Antibody Fv design against an Acidithiobacillus H-NS domain protein

A proline, set between a histidine and a threonine in a target loop, marks this site. The target is a histone-like protein H-NS C-terminal domain-containing protein from Acidithiobacillus, and the binder is an antibody Fv. All structures and outcomes here come from computation, and none from experiment.

Target sequence: MSILQELEAAKKAKEAADKRVEELLKQAKEEGLAEIRRIVEDLGLTAKDLLKLVPSEPQKMHRVRKSPAFWYQHPTDPNLVWKGAGPKPAWFKALSEEAQQACKIAAG

Starting design: VH: EVQLQQSGGELAKPGASVKMSCKSSGYSFTKSFFHWAKQAAGAGLEWIGYIYPENGNAAYNAAFKGKATLAADKSSSTAYMAAAALTSEDSAVYYCARVYGGRIEYWGQGTTLTVSS VL: DVLMTQAPLTLPVSLGDQASISCRSSQAFVDSEFKKLLEWYLQKPGQSPALLIYKVSNRASGVPDRFSGSGSGTDFTLKISRVEAEDLGVYYCFQSLAFPLTFGGGTKLEIK

Predicted complex (target, then binder):
């Protein structure tokens, strides 16, 4: 078996593993939602109660869900976050270009 | 609780390089900014730069570009600073510090670097 | 670079006195809440720096209420209402609003 054949086989195995991980995450989400539903029923939580847990911003990036979206976070104050849309905050503009790139984080 | 344990003191010759470590206990090492500062004997604090360990991105004070390099090892929860082309002006205590709760909250005990002739 | 100038460089006091330490920036921090990234640290003899005040006026956890911070624009002040022996050391202001991040030169609080 050539080294090129081994490389192609390894690539296919990696792709299969990535797909399996994606499927397991989907299953874990479904199980999590079921548990949340149980808690909602047990405690008598209302939709109004649940809205306190949901961000009020209606920003959805469904087609980029497989590629992590990124935000920018201030390097000494993690509460200062810019999600990359709209006007640049003053704190972000005060950073050098190097520091602007270095405060990029995965969206969470 | 978070603790930052820095590596022991270093004695180096001019022109050498050194790599010092800052091991963080507690959770969320990769998603915290780590800062480094220099304090020469009898002097004040000078900010060097920061790193975000999750992606390894770092930014530097221009005074330390080419002198200092920041890195992080996620598997050991350790931040590193390397200093190259050492001179006596690099003799100092070097601190690492970790961001928490909207500020730089936790500081290591410092690593003393002495550069001799 | 933003220069943070502290005064005085050395502040001799008697125990129980009020102490006041100044930190002045070379650039005005004039925009709203996002321009309040100003911290104060105490470095006691032989120790690492420890956070006292963040965002101009908020005391860090465990910091006694005899410490207070204030200021805006270019002028910032740390006050200690009644100095105790554990307050002795070097005080640094630190700004993280403009890059590079900079410390003040330090103010040594010592017993007269």
């Amino acid at each position: 078996m050539s080294i090129l054949q081994e490389l192609e086989a390894a690539k296919k195995a990696k792709e299969a593993a990535d797909k399996r991980v994606e499927e397991l995450l989907k299953q874990a989400k479904e199980e999590g939602l079921a548990e949340i539903r149980r808690i909602v029923e047990d405690l008598g939580l209302t939709a109004k109660d649940l809205l306190k847990l949901v961000p009020s911003e209606p920003q959805k990036m469904h087609r980029v869900r497989k590629s992590p979206a990124f935000w920018y976070q201030h390097p000494t104050d993690p509460n200062l976050v810019w999600k990359g849309a709209g006007p640049k905050p003053a704190w972000f503009k005060a950073l050098s270009e190097e520091a602007q790139q270095a405060c990029k984080i995965a969206a969470g | 609780e978070v603790q930052l344990q820095q590596s022991g003191g270093e004695l180096a010759k001019p022109g050498a390089s050194v790599k010092m470590s800052c091991k963080s206990s507690g959770y969320s090492f990769t998603k915290s900014f780590f800062h480094w500062a220099k304090q020469a004997a009898g002097a004040g604090l000078e900010w060097i730069g920061y790193i975000y360990p999750e992606n390894g991105n770092a930014a530097y004070n221009a005074a330390f570009k080419g002198k200092a390099t920041l890195a992080a090892d996620k598997s050991s929860s350790t931040a590193y600073m390397a200093a190259a082309a050492l001179t006596s002006e690099d003799s100092a205590v070097y601190y690492c510090a970790r961001v928490y709760g909207g500020r730089i909250e936790y500081w290591g005990q410092g690593t003393t670097l002495t550069v001799s002739s | 670079d933003v220069l943070m100038t502290q005064a005085p460089l050395t502040l001799p006091v008697s125990l129980g006195d009020q102490a006041s330490i100044s930190c002045r920036s070379s650039q005005a921090f004039v925009d709203s809440e996002f321009k309040k990234l100003l911290e104060w640290y105490l470095q006691k003899p032989g120790q690492s720096p420890a956070l006292l005040i963040y965002k101009v006026s908020n005391r860090a956890s465990g910091v006694p209420d005899r410490f207070s911070g204030s200021g805006s624009g270019t002028d910032f002040t740390l006050k200690i209402s009644r100095v105790e022996a554990e307050d002795l050391g070097v005080y640094y202001c630190f700004q993280s609003l403009a890059f590079p991040l900079t410390f003040g030169g330090g103010t040594k609080l010592e017993i007269k």

Binder residues are marked HC (heavy chain) or LC (light chain), and unmarked residues belong to the target. Numbering runs sequentially along each chain. Each trial is made on, and compared with, the parent, meaning the best design so far.

1. HC G102N/LC L97F is a better predicted binder and becomes the parent. In CDR-H3, HC G102 only grazes the loop from T76 to N79, whereas asparagine packs against D77. In CDR-L3, LC 97 stays peripheral, brushing A94 and no longer W91. A polar side chain plausibly suits this polar loop, but neither substitution is tested alone.

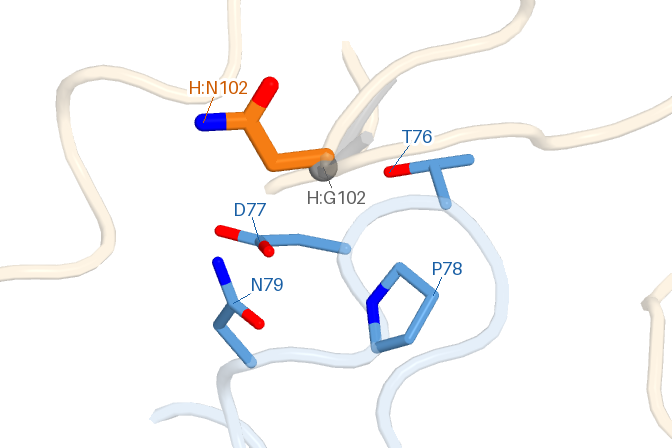
HC G102N beside target T76, D77, P78 and N79, with the old side chain gray, the new one orange and target residues blue. The close-ups each come from a single predicted structure, whose polar contacts are dashed; the text goes by what most predictions agree on, which may be fewer bonds.

2. HC Y50V underperforms in silico and is dropped. This CDR-H2 tyrosine packs on P75 and A102 and hydrogen-bonds to the A99 backbone. Valine keeps only P75, and LC F99 also loses its packing on S96. The position seems to need the reach and hydroxyl that let tyrosine bridge the target's loop and helix.

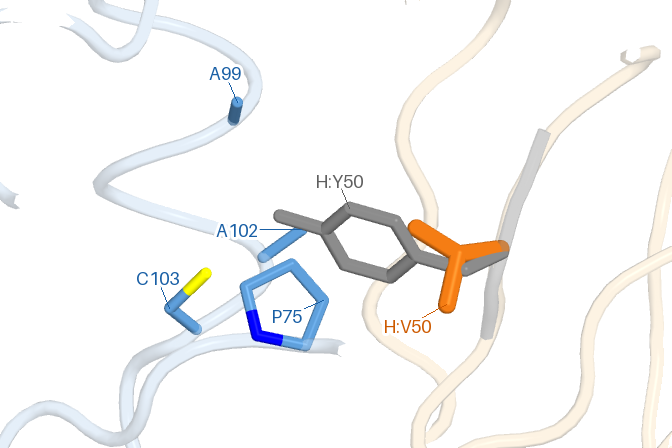
HC Y50V with target P75, A99, A102 and C103.

3. For HC Y52P the predicted effect is positive, and the proline is carried forward. The CDR-H2 tyrosine packs on I105, while proline merely skims A102. HC K31 of CDR-H1 takes over the I105 packing and gains hydrogen bonds involving Q73 and the A106 backbone. In this parent, the benefit may come from letting neighboring residues settle differently.

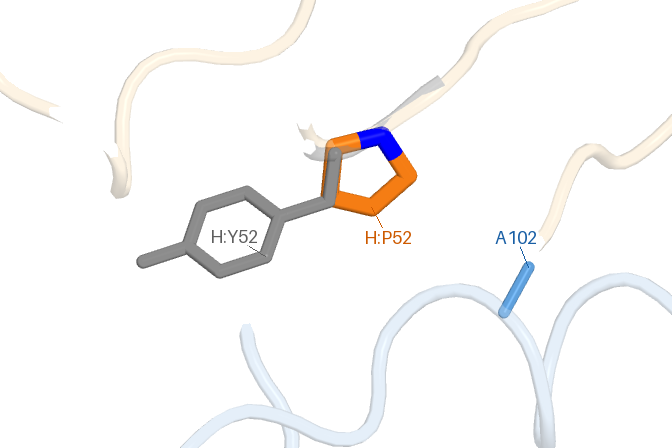
HC Y52P near target A102.

4. HC F33Y/N57Y is a far poorer predicted binder and is discarded. In the parent, HC F33 of CDR-H1 packs among Q73, P75, C103 and I105, and HC N57 of CDR-H2 rests on A102. The variant cannot be placed reliably on the target, so its contacts are unknown. An added hydroxyl or a new ring could crowd these spots, but the two cannot be separated.

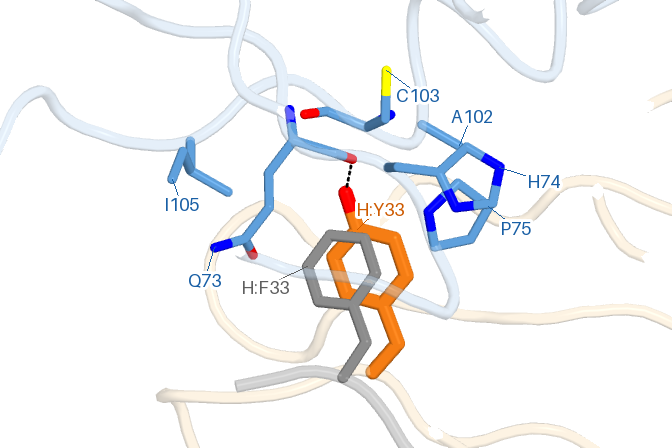
HC F33Y with target Q73, H74, P75, A102, C103 and I105.

5. HC N55S/R103T outperforms the parent in silico and replaces it. HC N55 in CDR-H2 hydrogen-bonds to the backbone of A102 and K104, and HC R103 in CDR-H3 makes a main-chain hydrogen bond with T76. The smaller replacements give these up and only brush A102 and T76. The binder shifts, HC N102 gains a hydrogen bond to N79, and HC K31 loses its contacts. With so much lost, the contacts do not explain the improvement.

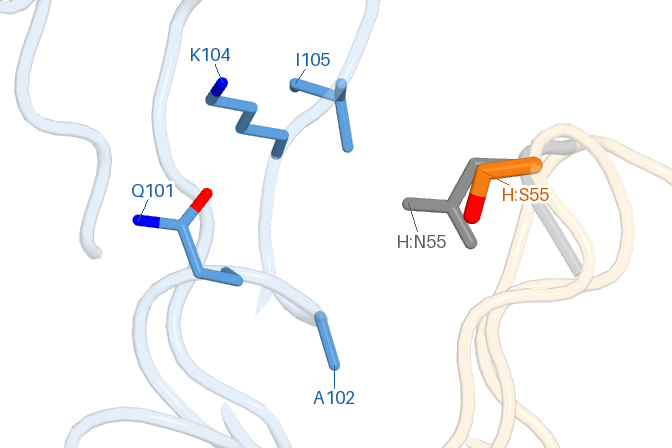
HC N55S with target Q101, A102, K104 and I105.

6. The predicted effect of HC P52I/A58G is negative, so the parent stands. Isoleucine packs on C103, where proline only skims A102, and HC 58 stays at the edge of E98 and A102. However, HC Y50 loses its packing on A99, and HC Y60 its backbone hydrogen bond to E98. Either substitution might loosen the seating of CDR-H2 on this helix.

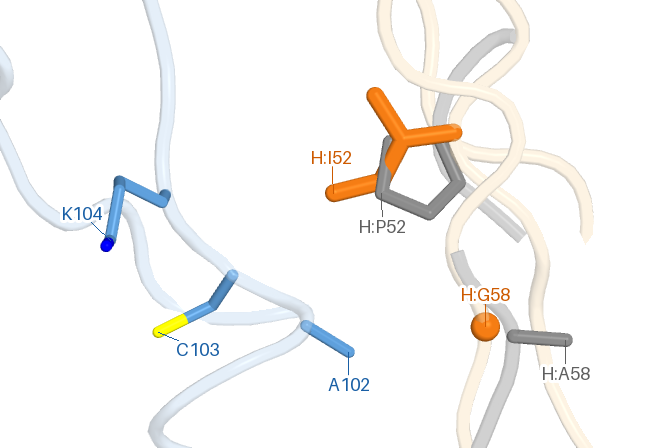
HC P52I/A58G with target A102, C103 and K104.

7. HC V99F/G101S underperforms by a wide margin in silico and is not kept. HC V99 packs on T76 and P78, but phenylalanine keeps only T76. Serine lacks the backbone hydrogen bond that HC G101 makes to N79. The HC N102 bond to N79, HC I104 packing on T76 and LC L37 packing on L80 also disappear, although HC K31 regains Q73. Added bulk at one or both CDR-H3 positions probably spoils the fit around the loop.

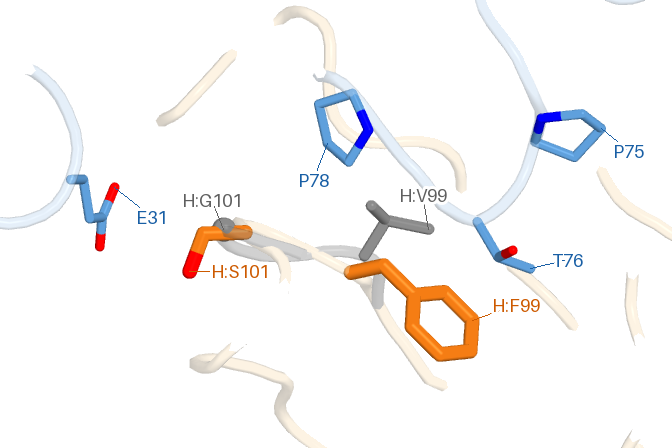
HC V99F/G101S with target E31, P75, T76 and P78.

8. HC Y50H/LC F29D is a poorer predicted binder and is set aside. Histidine still packs on P75 and A102 but loses both the packing and the hydrogen bond at A99. HC N57, HC A59 and HC Y60 lose helix contacts, while HC E54 and HC S55 gain contacts with A106 and K104. LC 29, in CDR-L1, has no steady contact in either form. As with valine, the shorter reach at HC 50 is a likely cause.

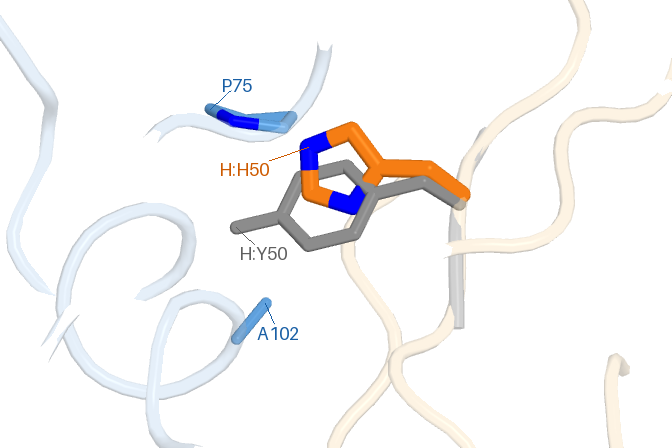
HC Y50H with target P75 and A102.

9. HC N102D/LC L101F is a better predicted binder, and both substitutions pass into the new parent. In CDR-L3, LC L101 hardly reaches T76, whereas phenylalanine packs on H74, P75, T76 and L95. HC D102 keeps the hydrogen bond to N79 but puts a negative charge near D77. HC K31 returns to Q73 and I105, and HC E54 bonds to the A106 backbone. A ring filling the space between loop residues and L95 is the more plausible source of the gain, though it is not isolated.

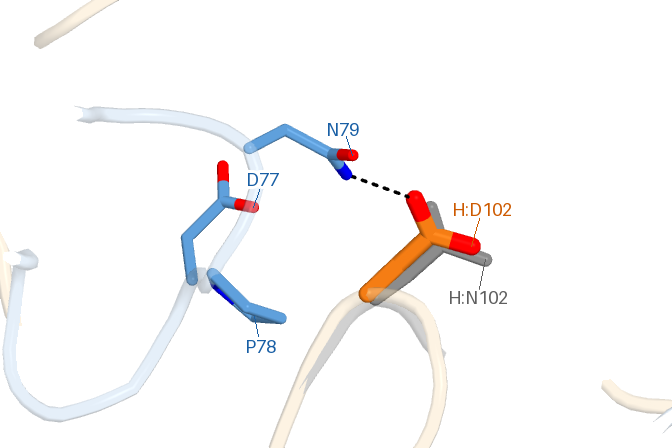
HC N102D with target D77, P78 and N79.

10. With LC F34A/F99L the predicted effect is negative, and the parent is retained. LC 34 in CDR-L1 packs on W91 even as alanine. Leucine at LC 99 in CDR-L3 keeps L95 and S96 but loses phenylalanine's packing on A99 and main-chain hydrogen bond with A94. The binder shifts, gaining contacts from HC P52 to A102 and LC E33 to L80, while HC K31 loses Q73 and I105 and LC F101 loses H74. The ring at LC 99 may help hold the light chain in register.

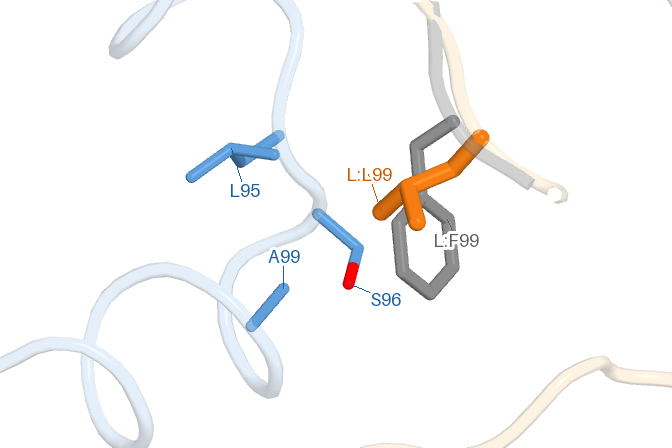
LC F99L with target L95, S96 and A99.

11. HC P52Y/LC K36R performs about level with the parent in silico and is not adopted. The restored tyrosine packs on I105, while HC K31 loses Q73 and I105 and HC E54 loses A106. LC 36, in CDR-L1, has no steady contact before or after. The two ways of covering I105 appear interchangeable here, so proline's earlier advantage may depend on its background.

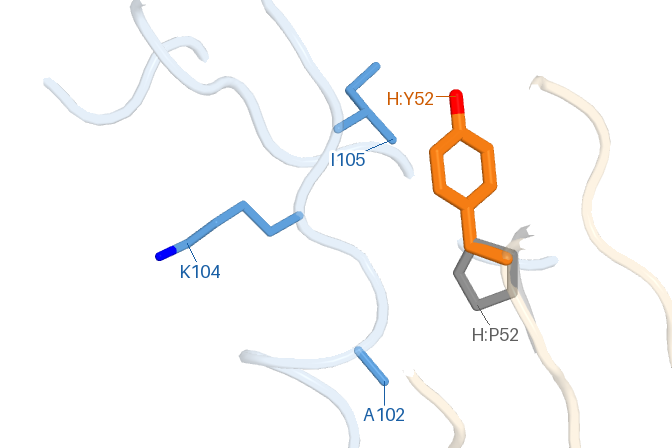
HC P52Y with target A102, K104 and I105.

12. For LC F34D/S61T the predicted effect is neutral, and the parent stays. Aspartate gives up the packing of LC F34 on W91, and LC 61 in CDR-L2 stays clear of the target. The W91 contact therefore seems dispensable, which points toward LC F99L as the costlier substitution in trial 10.

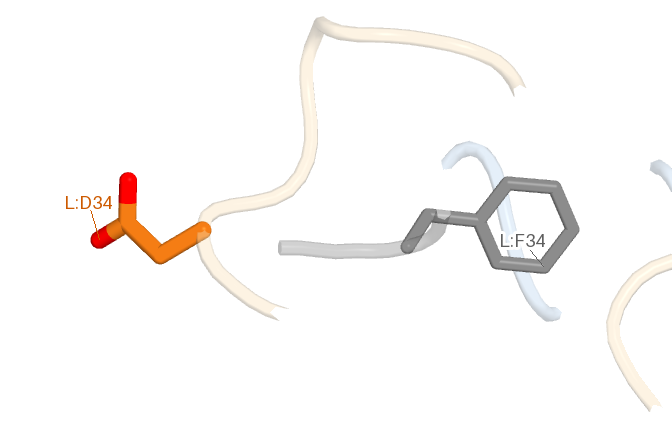
LC F34D, with no target residue close enough to draw.

13. LC K36R alone is an equivalent predicted binder and is not kept. Neither lysine nor arginine engages the target steadily, and the charge is unchanged. This suggests that the arginine masks no effect of HC P52Y in trial 11.

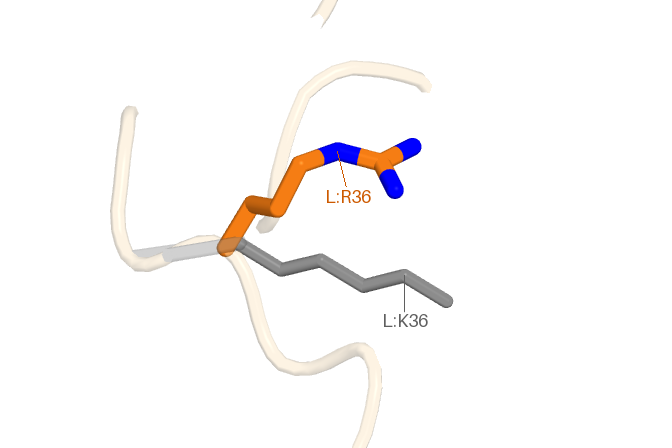
LC K36R, with no target residue near enough to show.

14. HC Y100G makes little predicted difference, so the tyrosine remains. This CDR-H3 side chain only grazes L7, and glycine only grazes P78. HC G101 gains a backbone hydrogen bond to N79, HC D102 no longer sits close to D77, and HC K31 loses Q73 and I105. These changes may offset one another, and the ring itself seems to add little.

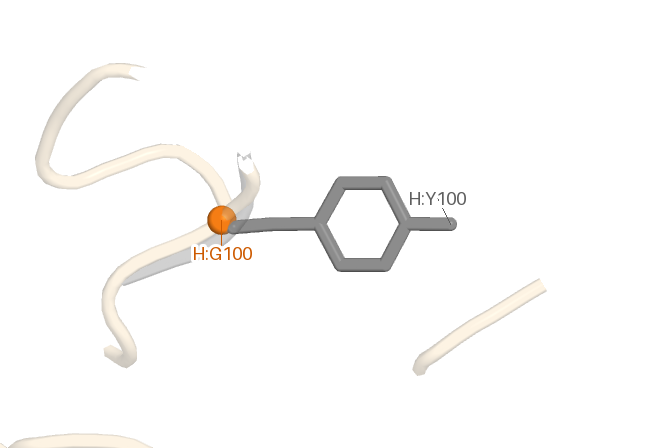
HC Y100G, with no target residue within drawing range.

15. HC A58T/LC S96N underperforms in silico and is dropped. In CDR-L3, asparagine keeps serine's hydrogen bonds to H74 and T76 and its packing on T76, and HC 58 still only skims E98 and A102. HC K31 and HC E54 lose their contacts, but the same losses carry no evident cost in trial 11. The contacts leave this decline unexplained.

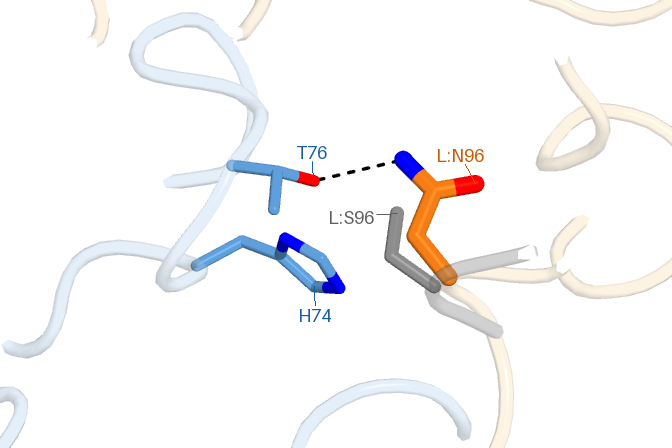
LC S96N with target H74 and T76.

16. HC Y100W/I104F is a poorer predicted binder, leaving the parent in place. Tryptophan makes no steady contact, losing even tyrosine's light touch on L7. Phenylalanine packs on T76 as HC I104 does, but LC L37 loses L80. Extra bulk in CDR-H3 may disturb the neighboring light chain, though either substitution could be responsible.

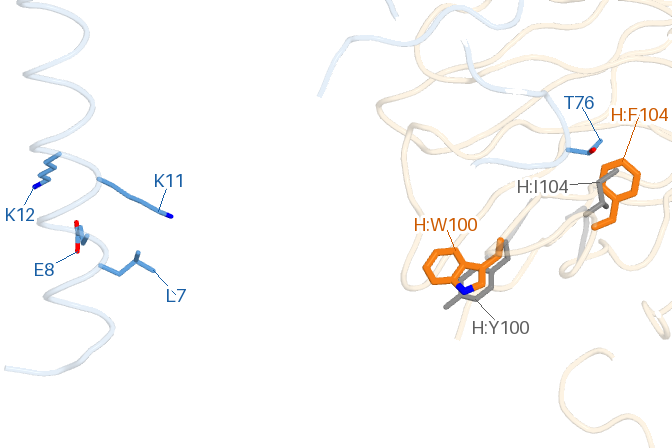
HC Y100W/I104F with target L7, E8, K11, K12 and T76.

The best design overall comes from trial 9. It carries HC Y52P/N55S/G102D/R103T and LC L97F/L101F, and it is a far better predicted binder than the start, with a confidently modelled interface.

Final design: VH: EVQLQQSGGELAKPGASVKMSCKSSGYSFTKSFFHWAKQAAGAGLEWIGYIPPESGNAAYNAAFKGKATLAADKSSSTAYMAAAALTSEDSAVYYCARVYGDTIEYWGQGTTLTVSS VL: DVLMTQAPLTLPVSLGDQASISCRSSQAFVDSEFKKLLEWYLQKPGQSPALLIYKVSNRASGVPDRFSGSGSGTDFTLKISRVEAEDLGVYYCFQSFAFPFTFGGGTKLEIK

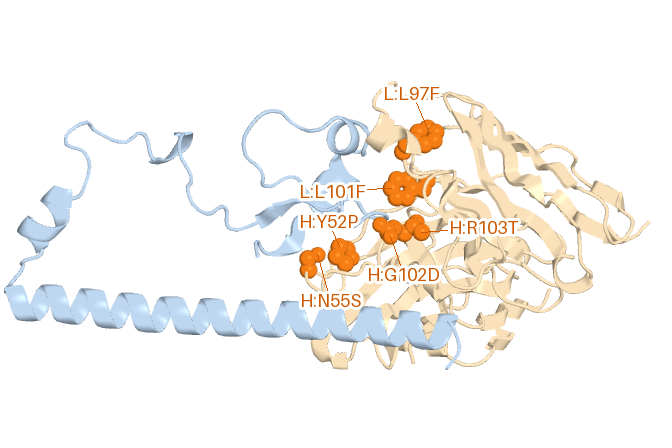
The whole final complex, with the target pale blue, the binder pale orange and side chains that differ from the start as orange spheres.

The predictions favor a binder that surrounds P75 and the adjoining helices with aromatic side chains: HC F33, HC Y50, LC F99 and LC F101. Tyrosine at HC 50 has the most direct support, reaching from P75 to the A99 backbone where valine and histidine fall short. HC H35 and LC S96 add hydrogen bonds to the loop. The salt bridges from LC K55 to D77 and HC K65 to E98 are present in both the starting and final designs, though never tested.

Against T76 to N79, the models favor a compact CDR-H3, with HC V99, HC G101, HC I104 and a short polar residue at HC 102 that can bond to N79. HC 52 accepts proline or tyrosine in the final background, and LC 34, LC 36 and LC 61 tolerate some change. The predictions argue against shortening HC Y50, adding bulk to CDR-H3 near the loop, making HC F33Y/N57Y or replacing the LC F99 ring, although all but the first of these warnings rest on paired substitutions.